Q: The target is a DUF7669 domain-containing protein from Gammaproteobacteria, possibly a single domain of it: MERKDKISDAIKRSFKSGERITTKTIITTVQGLYPEIPEGSILPSDFCDNHSNEDPFSGNYHIFNKVSRGIYIVL

The starting binder is a nanobody: QVQLVESGGGMVQPGGSLRLSCAASGFTVSDYFMSWVRRAPGKGPEWVSDISGGDGTTYYADSVKGRFTISRDNAKNTLYLQMNSLKPEDTALYYCVKIDKDYEGDSRSWGQGTQVTVSS

Predicted starting complex, target first:
Amino acid sequence: MERKDKISDAIKRSFKSGERITTKTIITTVQGLYPEIPEGSILPSDFCDNHSNEDPFSGNYHIFNKVSRGIYIVL
Amino acid sequence: QVQLVESGGGMVQPGGSLRLSCAASGFTVSDYFMSWVRRAPGKGPEWVSDISGGDGTTYYADSVKGRFTISRDNAKNTLYLQMNSLKPEDTALYYCVKIDKDYEGDSRSWGQGTQVTVSS
């Protein structure tokens, strides 16, 4: 299971579509399920639908919409 | 202005070695989480290695563990990737990545990439 898959899995297991969550909540939730993932590698902006998915991140899941700085809605 | 300039790529035979460099300006490399990411032709991005800001804890993808070493030289403000025992499947464009993150936001800064080609 790649790092991007673990991040997506942690969010989908923990939250419902439409929930508003913070960067801090995303980090703690992911590390709670996958403690081997370093905090520095957990970047919610890489998984946003309303954010540019430039290469090399074109393969990341789109699991959020960014609402404001540090606040995301689960898709 | 944050700038990342990768160099050191090239063509090598299988079993060869290369050292990639990422010259950084506009920030101090040792303060940030830094990564190498590679992209092979026709494939999505593949994470290769990280080094944590501060203590310099290193992380490696299983496919490169034991063959590649990430490091930094704080005096030169430069990130390195030493690549040994290169294989054809290591052929890719290698990117240096700076990660900016706090609890209010995150972003990445990218270099232009340096091409590594492993072939006979």

Where does it sit?

A: On a patch of helices and loops, including target residues 38 to 46 and 53 to 58. Numbering is sequential along each chain, with no antibody scheme. All structures and binding effects here are computed by a model, not measured.

Q: What does isoleucine in place of the binder's Tyr59 do?

A: It is expected to hurt. Tyr59, in CDR2, rests against target Pro38, and the variant cannot be placed reliably. A flat ring probably covers proline better than a branched chain does.

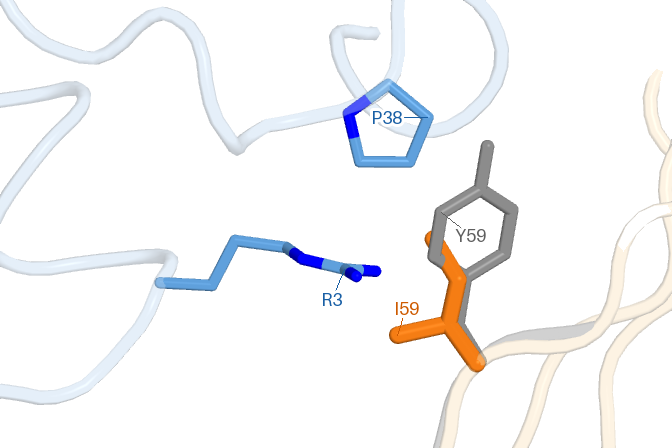
Isoleucine in place of Tyr59 near target Arg3 and Pro38, with the old side chain gray, the new orange and target residues blue. Only one of the repeated predictions is pictured each time, with dashes for its possible hydrogen bonds; a bond that most other predictions lack is treated as absent in the text.

Q: And tyrosine in place of Arg108, in CDR3?

A: That design comes out behind the start. Arg108 forms a salt bridge with target Asp46 and lies against Leu43 and Phe57. The new arrangement is uncertain, but tyrosine cannot supply the positive charge.

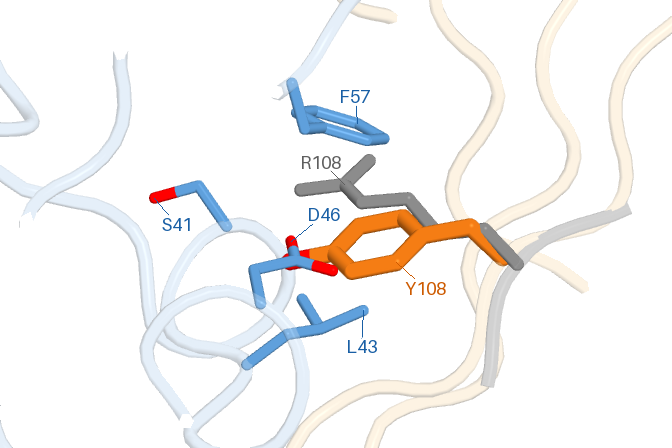
Tyrosine in place of Arg108, overlaid near target Leu43, Asp46 and Phe57.

Q: What about valine in place of Asp50, with tryptophan in place of Tyr103?

A: Binding is less likely, by the model, which finds no dependable placement. Asp50 in CDR2 pairs with target Arg3, while Tyr103 in CDR3 touches target Thr23, Lys24 and Ile27. Lost charge or added bulk could be responsible.

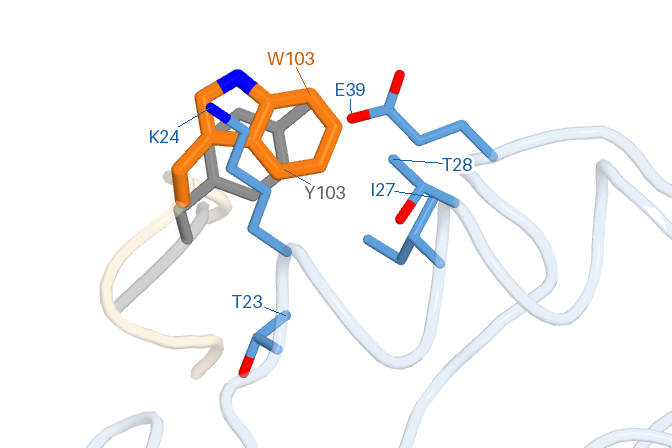
Tryptophan in place of Tyr103, near target Thr23, Lys24 and Ile27.

Q: Glutamate in place of both Gly105 and Asp106?

A: This comes out far ahead in the prediction and becomes the parent sequence, on which further substitutions build. Gly105 only grazes the target, whereas Glu105 hydrogen-bonds to target His51 and, through its backbone, Ser45. Position 106 gives up its contacts with target Leu43 and Ser45, but also leaves the like charge of Asp46. Framework Tyr95 gains contact with target Pro56. New bonds or reduced repulsion may explain the gain.

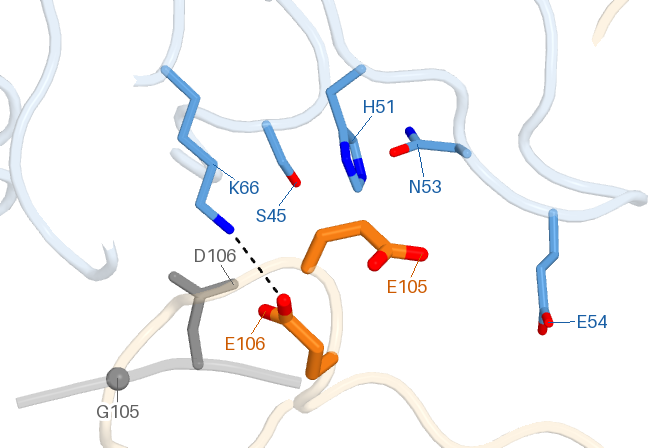
Glutamate in place of Gly105 and Asp106, near target Ser45 and His51.

Q: Asparagine in place of Ile99, plus glutamine in place of Glu105?

A: The pair is predicted to destabilize the complex greatly, leaving its geometry unclear. Asparagine puts a polar group where Ile99 meets the target's hydrophobic Leu43, and glutamine removes a charge beside target His51. Their effects cannot be separated.

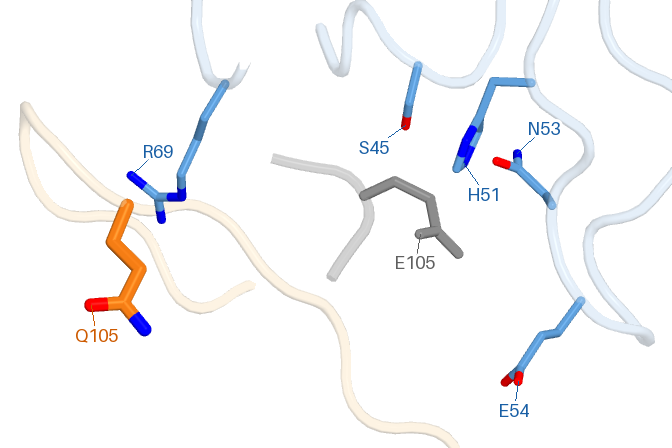
Glutamine in place of Glu105, overlaid near target Ser45 and His51.

Q: How about threonine in place of Asp102 and aspartate in place of Glu104?

A: The prediction is about level, so the parent sequence stays. Position 102 loses its salt bridge to target Arg69, and 104 trades hydrogen bonds with target Thr23 and Tyr72 for a backbone bond with Gly70. The binder's Lys101 gains contacts, perhaps offsetting the losses.

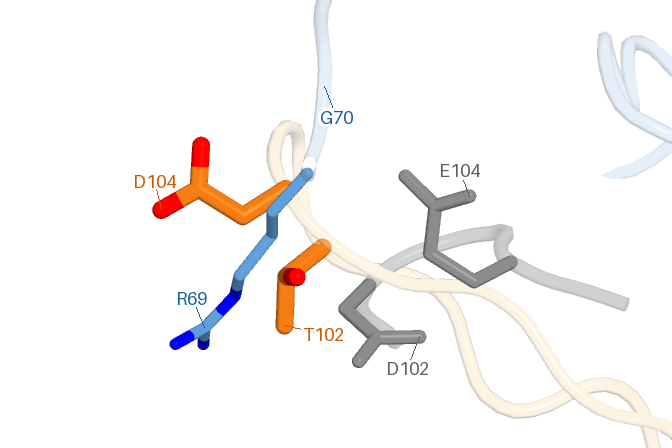
Threonine in place of Asp102 and aspartate in place of Glu104, near target Arg69 and Gly70.

Q: Asparagine in place of Asp50?

A: It is expected to hurt badly, and no trustworthy complex emerges. Asparagine is nearly the same shape but neutral, which suggests that the charge paired with target Arg3 is what matters.

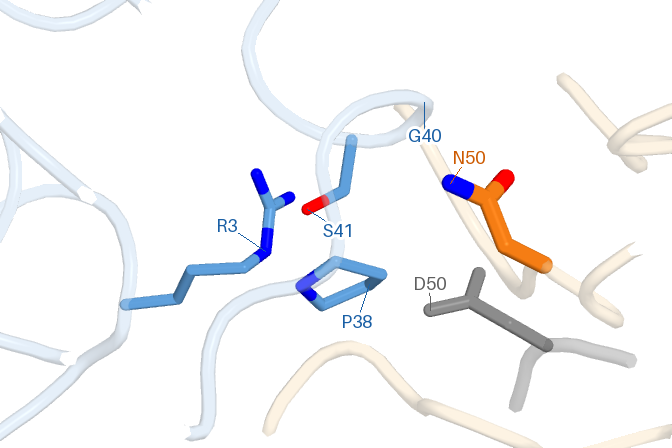
Asparagine in place of Asp50, near target Arg3.

Q: What happens with tyrosine in place of Asp102?

A: The design falls behind in the prediction. The salt bridge to target Arg69 goes, tyrosine finds no lasting partner, and the binder shifts, its Tyr103 losing target Ile27 and Glu39. Since the threonine design loses that bridge and stays level, bulk may be the trouble.

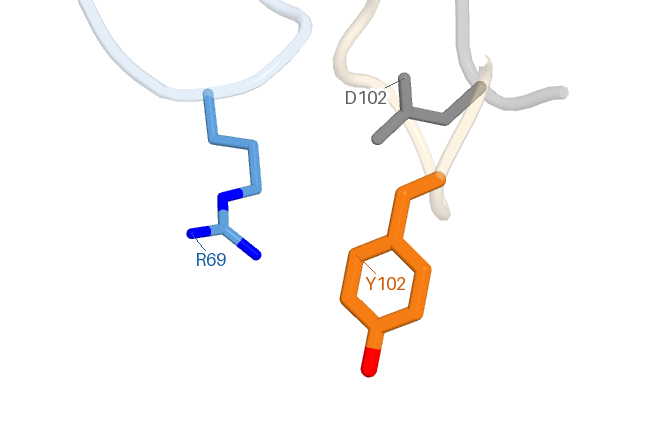
Tyrosine in place of Asp102, near target Arg69.

Q: Tryptophan in place of Glu104, with aspartate in place of Glu106?

A: This is far less likely to bind, by the model. Tryptophan still touches target Arg69 but lacks glutamate's hydrogen bonds to Thr23 and Tyr72, and the binder's Asp102 loses its salt bridge. Asp106 regains target Leu43 and Ser45, apparently without compensating.

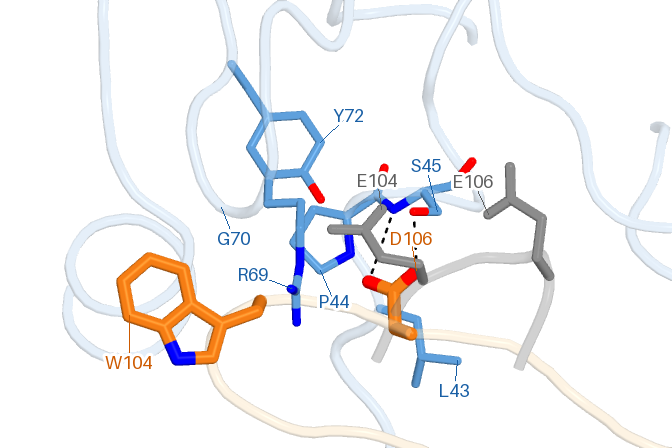
Tryptophan in place of Glu104 and aspartate in place of Glu106, near target Ser45, Arg69 and Tyr72.

Q: Alanine in place of Arg108?

A: Strong destabilization is predicted, with no reliable placement. A methyl group can neither pair with target Asp46 nor match arginine's reach across Leu43 and Phe57.

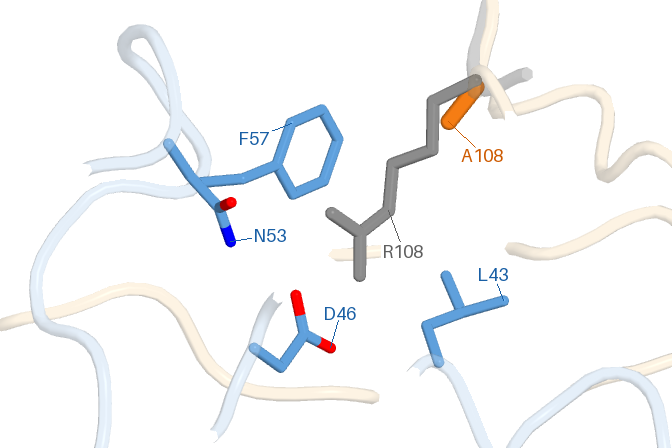
Alanine in place of Arg108, overlaid near target Leu43, Asp46 and Phe57.

Q: And tyrosine in place of Glu105?

A: It is expected to help, and this design becomes the parent sequence. Glutamate's bonds to target Ser45 and His51 disappear, and tyrosine makes no consistent contact, so its own contacts do not explain the gain. The loop may settle differently: the binder's Lys101 now bonds to the target backbone at Glu39 and Ile42, while Asp102 loses its salt bridge.

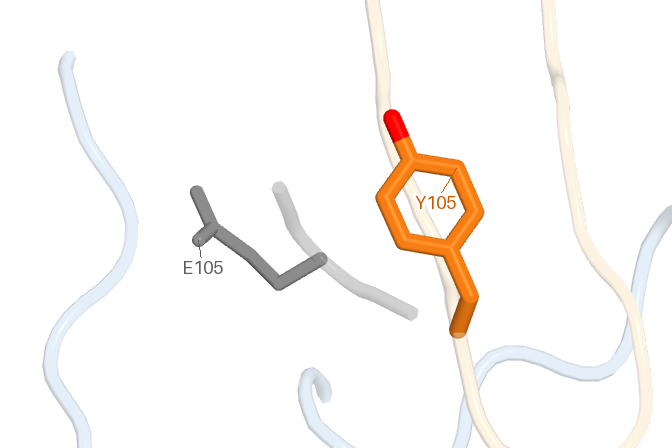
Tyrosine in place of Glu105, with no target residue near enough to draw.

Q: Histidine in place of Glu104, together with valine in place of Arg108?

A: That comes out far behind, without a dependable predicted structure. Glu104 only brushes the target in this parent sequence, so losing Arg108's bridge to target Asp46 is the likelier cause, in keeping with the other substitutions there.

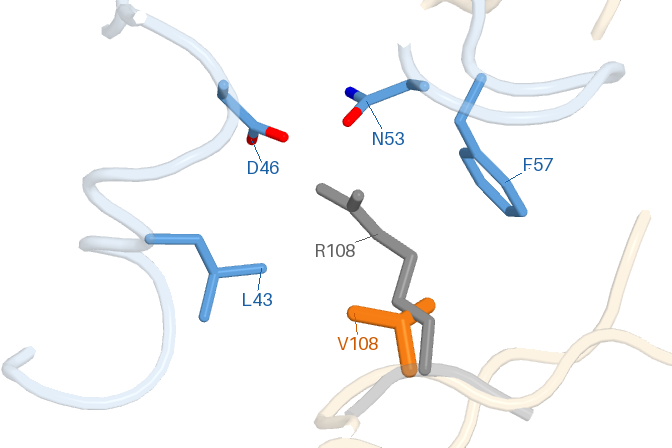
Valine in place of Arg108, overlaid near target Asp46 and Phe57.

Q: Threonine in place of Asp50 and serine in place of Asp102?

A: The model finds binding much less likely and cannot settle on an arrangement. Asp102 now hardly reaches target Thr23, so suspicion falls on Asp50's lost pairing with target Arg3, though neither substitution is isolated.

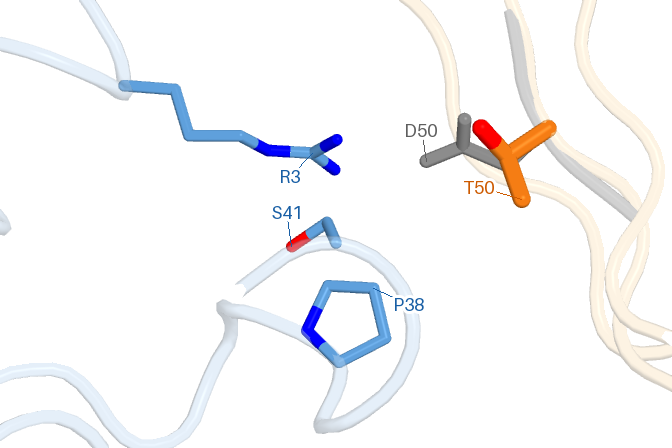
Threonine in place of Asp50, overlaid near target Arg3.

Q: What does proline in place of Tyr103 do?

A: It is predicted to destabilize the complex severely. Tyr103 lies along target Thr23, Lys24 and Ile27, with a backbone hydrogen bond to Thr23. Proline merely skims Thr23, probably because it lacks both the aromatic ring and a backbone NH. New contacts from the binder's Tyr105 and Glu106 do not make up for that.

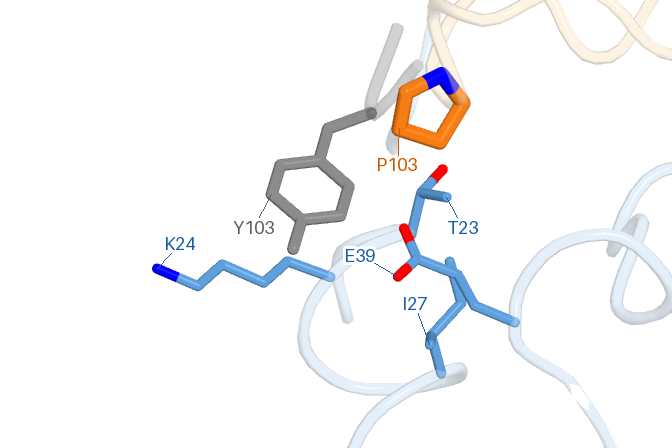
Proline in place of Tyr103, near target Thr23, Lys24 and Ile27.

Q: Threonine in place of Glu104, with aspartate in place of Glu106?

A: The pair comes out ahead in the prediction and is carried forward. Where glutamate makes only glancing contact, Thr104 hydrogen-bonds to target Arg69 and pairs backbones with Gly70. Asp106 keeps the contacts with target Leu43 and Ser45 that Glu106 makes in this parent sequence. Aspartate also appears in the Trp104 design, hinting that position 104 makes the difference, although the parent sequences differ.

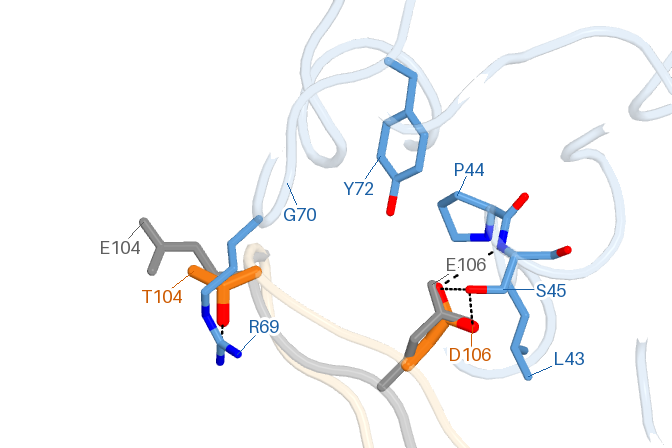
Threonine in place of Glu104 and aspartate in place of Glu106, near target Ser45, Arg69 and Gly70.

Q: Lysine in place of Tyr59, plus asparagine in place of Asp106?

A: They are expected to hurt greatly, and the binder's position becomes uncertain. Lysine removes the ring against target Pro38, while asparagine may weaken the hydrogen bonds to target Ser45. Either could contribute.

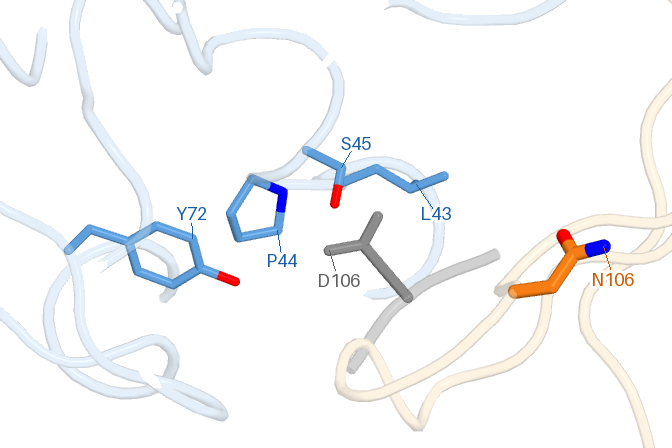
Asparagine in place of Asp106, overlaid near target Leu43 and Ser45.

Q: Which design is best overall?

A: The one with threonine in place of Glu104 and tyrosine in place of Gly105, with position 106 back to aspartate. It is far more likely to bind than the start, by the model, and its interface is confidently predicted: QVQLVESGGGMVQPGGSLRLSCAASGFTVSDYFMSWVRRAPGKGPEWVSDISGGDGTTYYADSVKGRFTISRDNAKNTLYLQMNSLKPEDTALYYCVKIDKDYTYDSRSWGQGTQVTVSS

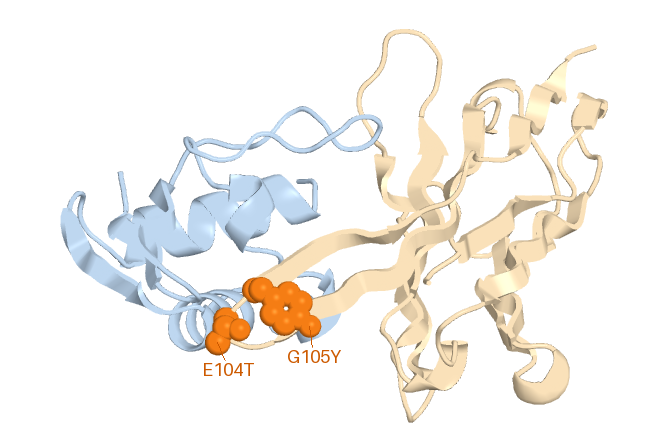
The final complex, with the target pale blue, the binder pale orange and side chains that differ from the start as orange spheres.

Q: So what does this target want from a binder?

A: The predictions favor two charged anchors: Asp50 facing target Arg3, and Arg108 reaching target Asp46 alongside Phe57. They favor tyrosine at 59 against target Pro38 and at 103 against the Thr23 helix. Paired substitutions more tentatively support a hydrophobic residue at 99, a small polar threonine at 104 and an acid at 106. Tyrosine is preferred at 105, despite having no clear contact. The changes to avoid are neutralizing either anchor, removing the rings at 59 or 103, and probably adding large aromatics at 102 or 104.